# Varying a nanobody against Digenea acylphosphatase

The target is acylphosphatase from Digenea: MSRLRKCDFEVFGRVQGVFFRKYASEYARKLDLVGWIKNTENNTVCGTFEGNEESVNLFKKWLTTTGSPKSRIDRCEFSSEKSIAERNFEGFVIRR

The starting nanobody, numbered sequentially along its chain: QVQLQESGGGLVQPGGSLRLSCAASGRISNVLFVSWFRQAPGKEREFVATAHWDLGLTFYADSVQGRFTVSRDNAKNTVYLQMNSLKPEDTAVYYCAILIRRSISSPYEYWGQGTQVTVSS

The predicted pose of the binder on its target:
């Protein structure tokens, strides 16, 4: 049985202007995750990611505890978490 | 074709330690993760620990963080779970699993048969 998961997220803190999306997308690709990430009008970063349970868990840990070198993560909210039958994106991209 | 066999389970007193082994036979390529799961009677199987094959990153369930350690020996195709400071709630059948990239839609999983760990006075 596939253990593919989908998760939406929003990261709060000093997360814009610190290469957060660049580091996140590189990490997500290494974890074989697909989805997207973007800056919001509210000075946060949001997106969605899909992949195997292990990769989702590692990415959630990175988004919560690590971030990019110059970032400060105040909190991270995860929502719409569910099991999926297949991945719905062709890679992990930065959106505008 | 890969086959996985766990060993090292048994009966241990609270506070004790066990080291589980998961040996793989056959050729293994395109490995993403090696993971440990456990299932107690009447409960769903739950995640315990994982290690990313290429990156060496590890992740642990909150209930075992600081007590359990995943490691591997590439030369022997063997993965280990060192379990320290064992508690009665750690009692379960422990499974190892290897996740490999096989298809576009989902990875293929190899699972061991499980080994019983019982923590009791």
């Amino acid at each position: 049985m596939s253990r593919l998961r989908k998760c939406d997220f929003e990261v709060f803190g000093r997360v814009q202007g610190v290469f957060f999306r660049k580091y996140a997308s590189e990490y997500a690709r290494k974890l074989d995750l697909v989805g997207w990430i973007k800056n919001t009008e509210n000075n946060t970063v949001c997106g969605t990611f899909e992949g195997n349970e292990e990769s989702v868990n590692l990415f959630k840990k990175w988004l919560t505890t690590t971030g990019s070198p110059k970032s400060r993560i105040d909190r991270c909210e995860f929502s719409s978490e569910k099991s999926i039958a297949e991945r719905n994106f062709e890679g992990f991209v930065i959106r505008r | 074709q890969v086959q996985l066999q766990e060993s090292g389970g048994g009966l241990v007193q609270p506070g004790g330690s066990l080291r589980l082994s998961c040996a793989a036979s056959g050729r293994i390529s395109n490995v993403l993760f090696v993971s440990w799961f456990r299932q107690a009677p009447g409960k769903e199987r739950e995640f315990v620990a994982t290690a990313h094959w290429d990156l060496g990153l590890t992740f642990y369930a909150d209930s075992v963080q600081g007590r359990f350690t995943v490691s591997r020996d590439n030369a022997k195709n063997t993965v280990y779970l060192q379990m320290n400071s064992l508690k009665p709630e750690d009692t379960a059948v422990y499974y190892c699993a290897i996740l490999i990239r096989r298809s576009i839609s989902s990875p293929y999983e190899y699972w061991g048969q499980g080994t019983q760990v019982t923590v009791s006075s």

All structures and effects here are computed predictions, and none has been checked by experiment.

## 1. L55V/R101H

Binder L55, in CDR2, only grazes target K30 and L31, while R101, in CDR3, forms a salt bridge with target D32. Predicted affinity falls sharply, and the variant has no reliable pose. Histidine is shorter than arginine and mostly neutral, so losing the salt bridge is a plausible cause, though the valine may also contribute.

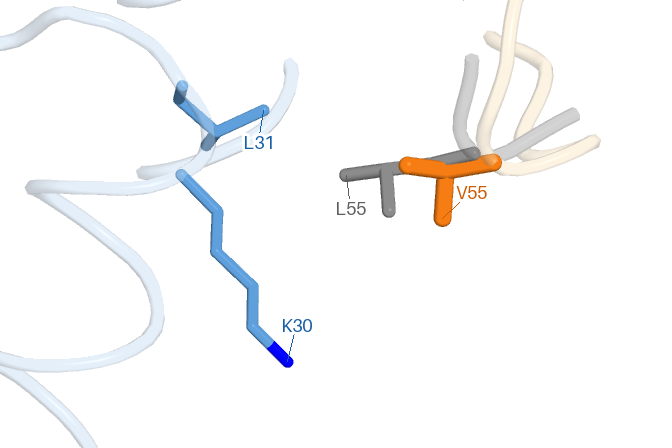
L55V overlaid on the earlier pose near target K30 and L31, with the old side chain gray, the new one orange and target residues blue. Each close-up shows one of several predicted models, with close polar atoms joined by dashes; some don't hold up in repeat predictions, and the text doesn't count them.

## 2. L99I

L99, in the binder's CDR3, rests against N52 on a target strand. The mutation is expected to reduce affinity, and the binding mode becomes uncertain. Isoleucine is the same size as leucine but branches closer to the backbone, which may suit this spot less well.

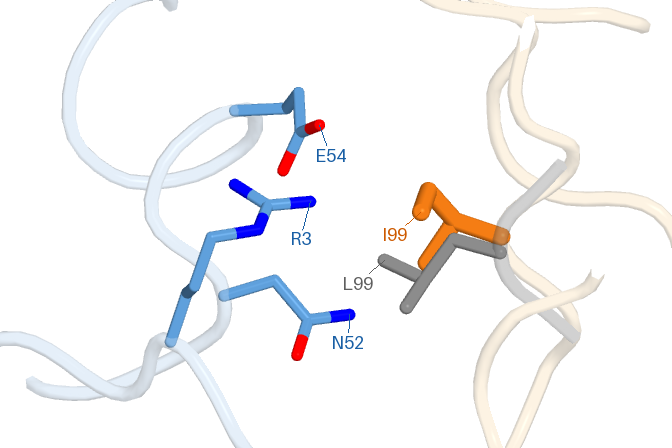
L99I beside target R3, N52 and E54.

## 3. L57Q

In CDR2, L57 lies against the target's helical residues Y27 and L58. Predicted affinity rises, making this the running best.

Q57 keeps both contacts and adds a hydrogen bond to Y27. Glutamine probably suits the site because its methylenes can pack while its amide meets a polar partner. Nearby, binder H52 gains a hydrogen bond to the target K30 backbone, and binder L32 and L55 settle against target L31 and Y27, respectively.

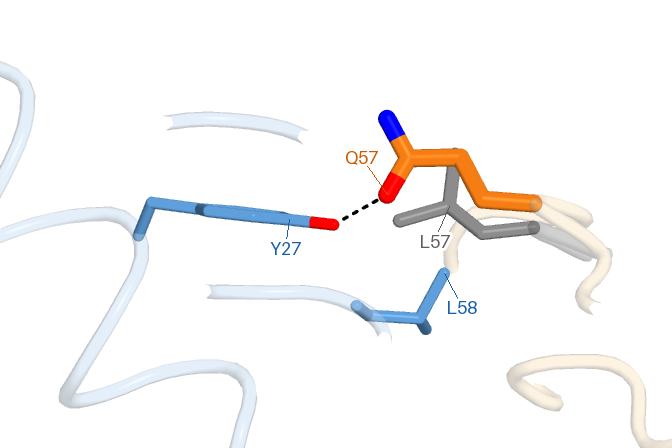
L57Q with target Y27 and L58.

## 4. L55E/F59E

Both positions are in CDR2, where L55 now touches target Y27 and K30, and F59 lies on target N57. The pair is expected to reduce affinity greatly, and no dependable pose emerges. Replacing two hydrophobic side chains with carboxylates may cost both packing and desolvation energy.

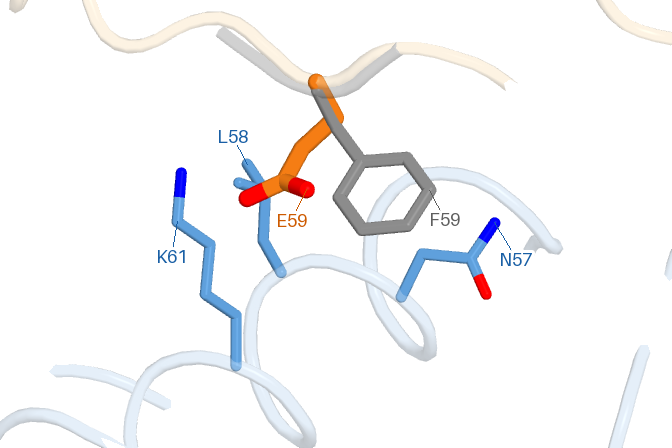
F59E overlaid on the earlier pose near target N57, L58 and K61.

## 5. T50L/L55T/R102T

In CDR2, T50 contacts target E54, and L55 contacts target Y27 and K30. R102, in CDR3, hydrogen-bonds to target D32 through backbone and lies against target R87 despite their like charges.

Predicted affinity drops steeply, with no convincing pose. Leucine might crowd E54, and the threonines have less reach than the residues they replace, but these effects cannot be separated.

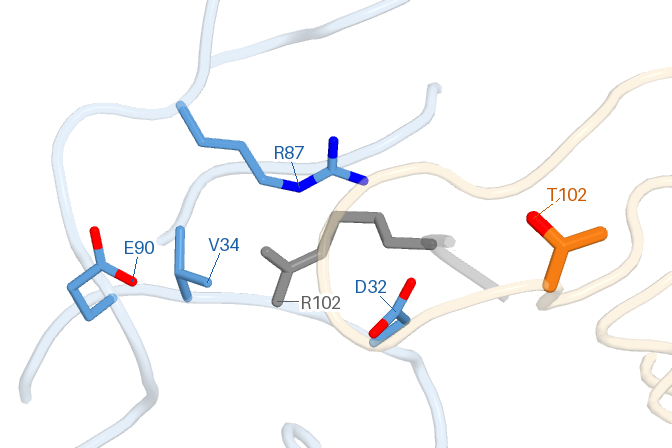
R102T overlaid on the earlier pose near target D32 and R87.

## 6. F33L/T58N/L99F

F33, in CDR1, covers E54, S55 and L58 on a target helix. T58, in CDR2, brushes target L58 and K61, and L99 sits on target N52. Together the mutations lower predicted affinity.

L33 reaches only E54, F99 moves to target S2, and binder S35 loses its hydrogen bond to E54. N58 gains a backbone hydrogen bond to K61, and binder F47 and T50 add packing, but apparently not enough to offset the losses.

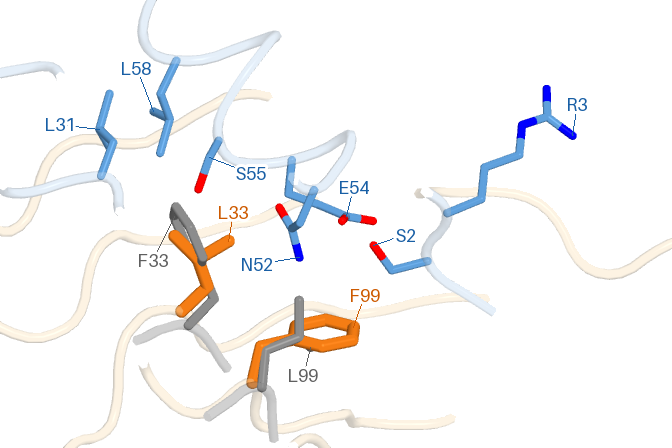
F33L and L99F among target S2, N52, E54, S55 and L58.

## 7. L99E

Binder L99, which packs against target N52, becomes glutamate. A large fall in predicted affinity follows, and the nanobody cannot be placed with confidence. Target D32 and E54 are both nearby, so charge repulsion is a reasonable explanation.

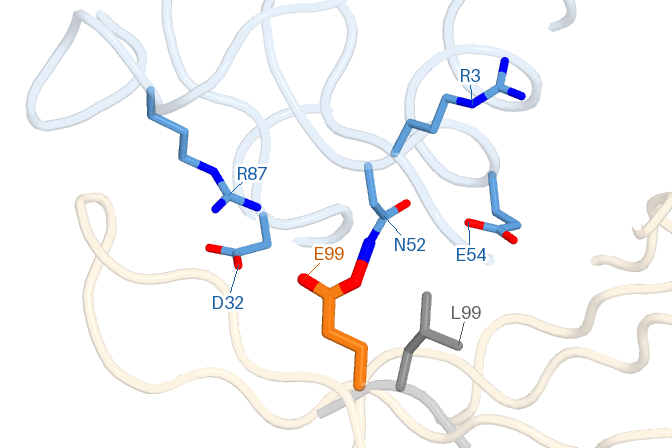
L99E near target D32, N52 and E54.

## 8. F33W/T58V/R102P

Binder F33 spans target E54, S55 and L58, T58 is at the fringe of target L58 and K61, and R102 meets target D32 and R87. This variant is expected to reduce affinity severely and yields no trustworthy pose. Tryptophan may be too bulky, and proline both removes a charge and constrains CDR3, although neither is tested alone.

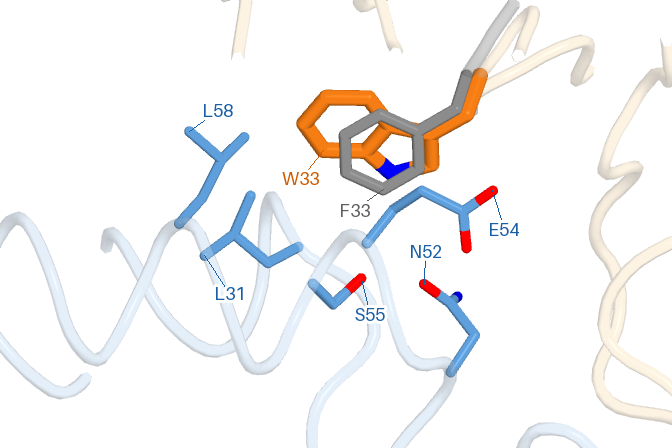
F33W overlaid on the earlier pose near target E54, S55 and L58.

## 9. T58I/F59H/L99H

Binder T58 makes slight contact with target L58 and K61, while F59 and L99 pack against target N57 and N52, respectively. Predicted affinity falls a long way, leaving the pose unresolved. Two hydrophobic contacts become more polar at once, which may matter, but there are no dependable contacts to check this against.

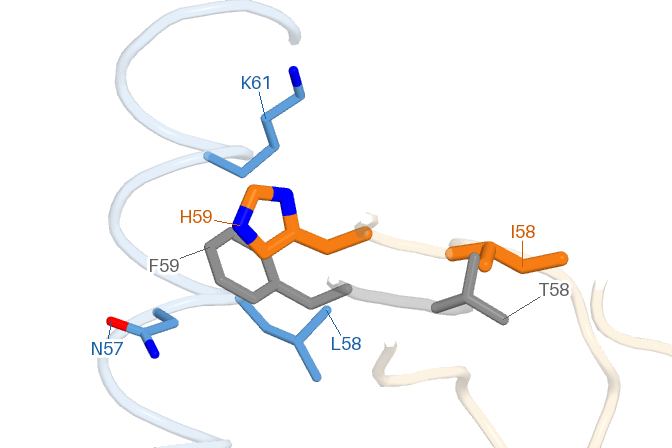
F59H and T58I beside target N57, L58 and K61.

## 10. L99Y

Tyrosine replaces binder L99, the CDR3 residue lying on target N52. This is expected to reduce affinity. Like F99 in variant 6, Y99 leaves N52 for target S2, suggesting that a ring does not fit the leucine's place in these surroundings. Binder T58 gains a backbone hydrogen bond to target K61, which apparently does not compensate.

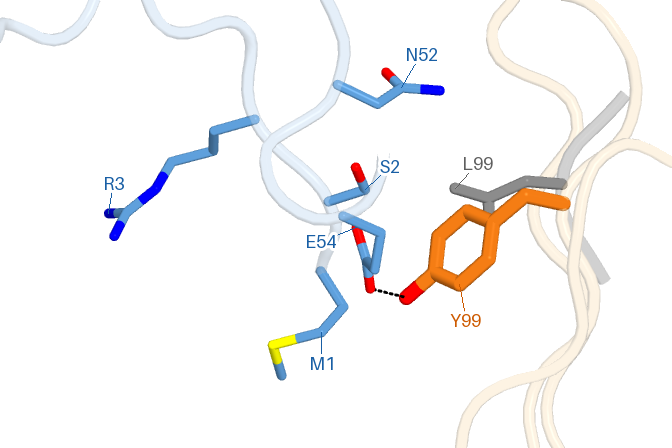
L99Y with target S2, N52 and E54.

## 11. R101D

In the running best, R101 hydrogen-bonds to the backbone of target K30. Predicted affinity plunges, and no reliable pose remains. Aspartate's side chain cannot donate that bond, and it brings a negative charge toward target D32, so length and charge probably both count.

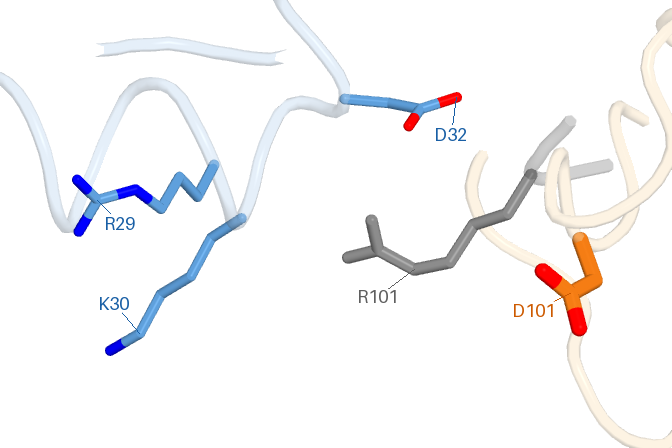
R101D overlaid on the earlier pose near target R29, K30 and D32.

## 12. F33M/L99Y

Binder F33 packs against target E54, S55 and L58, and L99 against target N52. The combination is expected to enhance affinity and becomes the running best, retaining Q57.

M33 touches E54 and S55, and Y99 now packs against E54 and hydrogen-bonds to it. Binder F47 also reaches E54 and T58 bonds through backbone to target K61, while R102 loses its hydrogen bond to target D32 and its packing on R87.

Since L99Y alone lowers predicted affinity, F33M makes the difference here, perhaps because flexible methionine leaves room for the tyrosine. Whether it would help without Y99 is unknown.

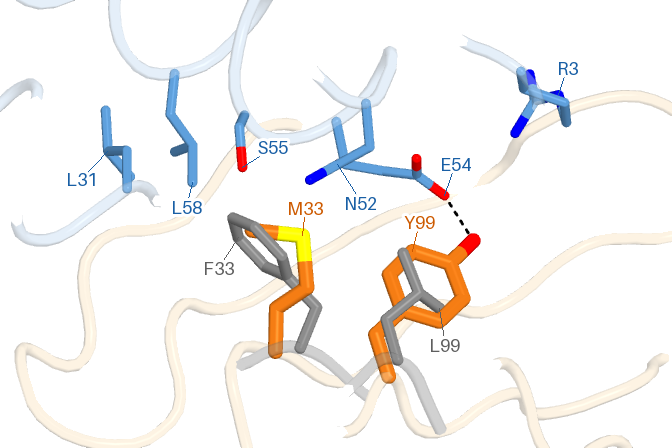
F33M and L99Y around target N52, E54, S55 and L58.

## 13. L32V/S35K/H52A

In CDR1, L32 touches target L31 and D32, and S35 hydrogen-bonds to target E54. H52, in CDR2, bonds to the target K30 backbone and rests on L31. Predicted affinity rises, and all three mutations join the running best.

The pose shifts. K35 forms a salt bridge with E54 and hydrogen bonds to target S2 and N52. V32 keeps the L31 contact, while A52 only skims target Y27 and L58. Binder M33 extends to N52 and L58, framework F37 moves from target R3 to E54, and L55 loses its packing. The two smaller side chains may let the nanobody reseat around the lysine, but no mutation can be credited individually.

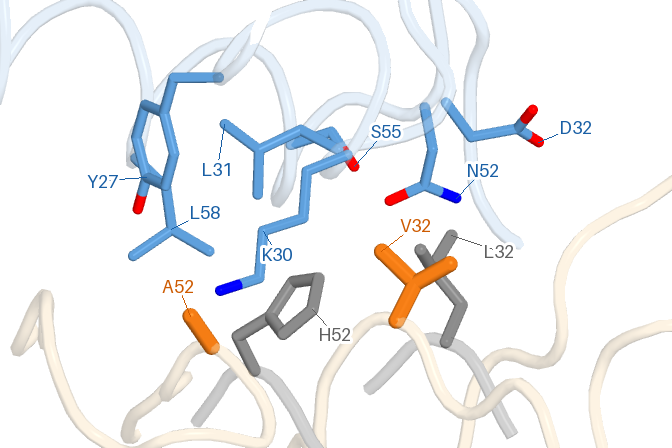
L32V and H52A near target Y27, K30, L31, D32 and L58.

## 14. K35R/F59R/Y99H

Binder K35 ties together target S2, N52 and E54, and F59 lies on target N57. In the shifted pose, Y99 hydrogen-bonds to target D32 and R87. The variant is expected to reduce affinity substantially.

R35 loses the E54 salt bridge and the N52 hydrogen bond, and H99 only packs against N52. Binder M33 and F37 also lose contacts. R59 picks up a salt bridge to E54 and other hydrogen bonds appear, but these seem a poor substitute for the original network.

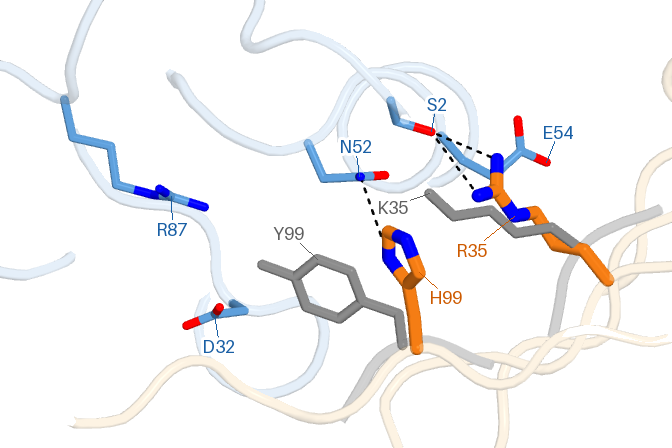
K35R and Y99H with target S2, D32, N52, E54 and R87.

## 15. F59I/R102T

Binder F59 contacts target N57, while R102 now forms a salt bridge with target D32 and packs against R87. Predicted affinity falls heavily.

I59 touches more of the target helix, at N57, L58 and K61, but T102 makes no lasting contact. Binder K35 and R101 lose hydrogen bonds to target N52 and K30, respectively. Losing the arginine may loosen the wider interface, though the isoleucine could share the blame.

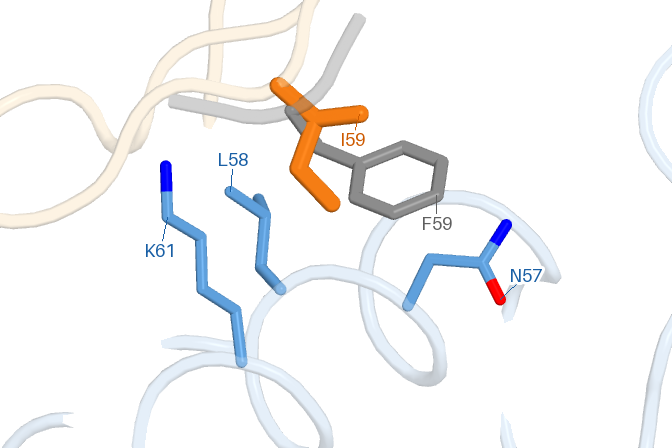
F59I beside target N57, L58 and K61.

## 16. R102E

Binder R102 pairs with target D32 while sitting close to the positively charged target R87. Reversing its charge is expected to reduce affinity sharply. E102 finds no stable partner, and binder F37 comes away from target E54. Glutamate might have paired with R87, but attraction to D32 evidently matters more than relieving the repulsion.

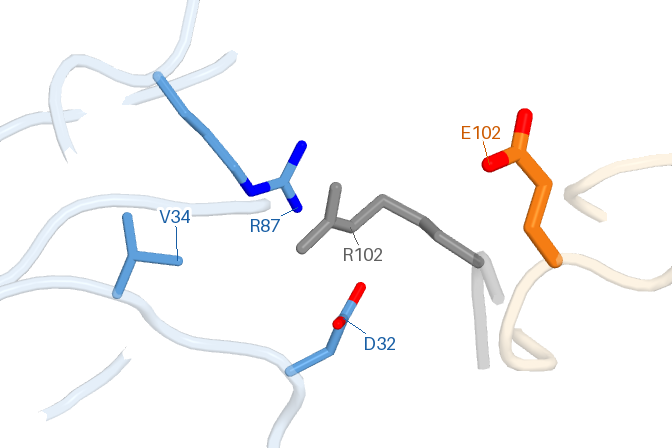
R102E near target D32, V34 and R87.

## 17. T58N/R101M

Binder T58 makes a backbone hydrogen bond to target K61. R101 bonds to the backbone of target R29 and K30 and forms a salt bridge with D32. Predicted affinity is far lower, and the pose is uncertain. Methionine is long but lacks the charge and hydrogen-bond donors, a likely cost consistent with the other mutations at 101. The effect of N58 is not isolated.

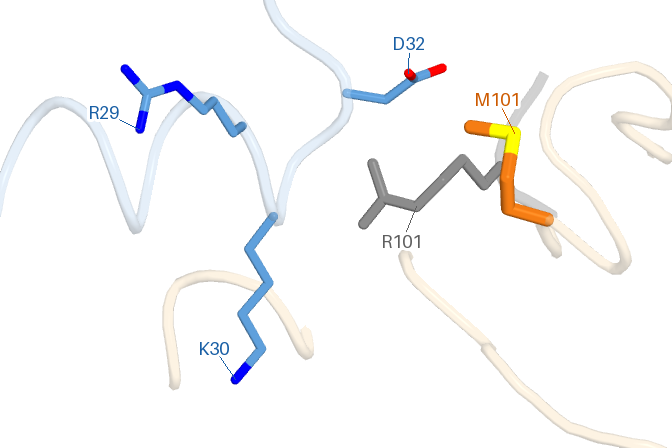
R101M overlaid on the earlier pose near target R29, K30 and D32.

## 18. M33F/R102V

Binder M33 spans target N52, E54, S55 and L58, and R102 engages target D32 and R87. Predicted affinity falls steeply.

F33 reaches only N52 and E54, and V102 has no persistent contact. Binder F37 and F47 leave E54, K35 loses its bond to N52, and binder E109 comes unfavorably close to E54. Either mutation could be disturbing this cluster.

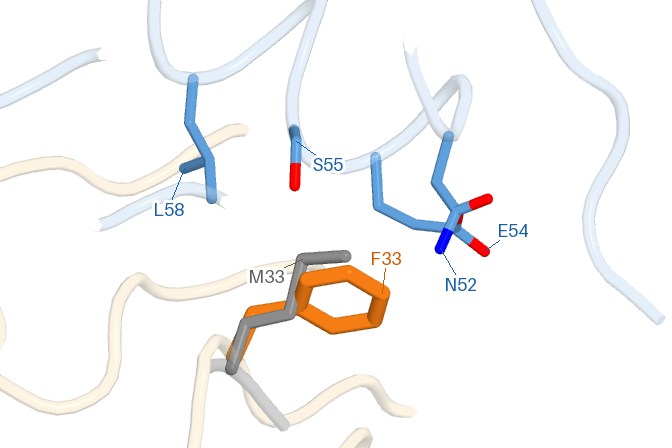
M33F with target N52, E54, S55 and L58.

## What this target wants from a binder

The best design overall is variant 13, carrying L32V/F33M/S35K/H52A/L57Q/L99Y. Its interface is confidently modelled, and its predicted affinity is far above that of the start.

Final sequence: QVQLQESGGGLVQPGGSLRLSCAASGRISNVVMVKWFRQAPGKEREFVATAAWDLGQTFYADSVQGRFTVSRDNAKNTVYLQMNSLKPEDTAVYYCAIYIRRSISSPYEYWGQGTQVTVSS

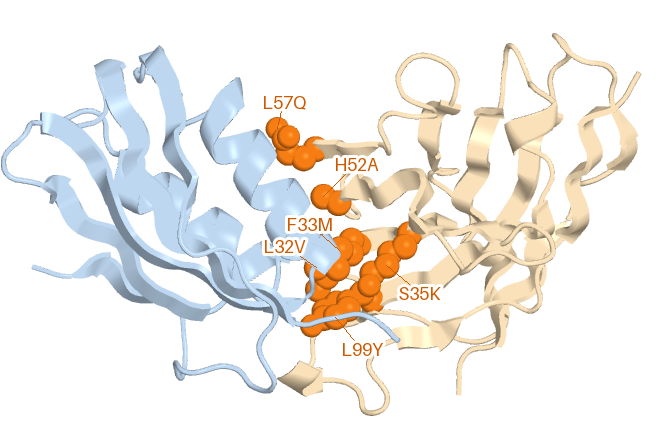
The final complex, with the target pale blue, the binder pale orange and side chains that differ from the start as orange spheres.

The predictions favor a binder organized around two acidic target residues. At E54, they favor lysine at binder position 35, with packing from flexible M33 and from F37, F47 and T50. At D32, they favor arginines at 101 and 102 and a hydrogen-bonding tyrosine at 99, which helps only in designs that also have M33. Small V32 and A52 accompany this arrangement, although their separate contributions are unknown.

Along the target helices, the favored CDR2 combines packing with polar contacts. Q57 ends up against target Y27 and W62 with a hydrogen bond to T66, T58 bonds through backbone to K61, and F59 rests on N57.

The clearest thing to avoid is an acidic residue at 99, 101 or 102, each of which greatly lowers predicted affinity by itself. Every variant that replaces either CDR3 arginine also fares badly. The same holds for L55 and F59, but these change only alongside other mutations, so the case for keeping them is weaker.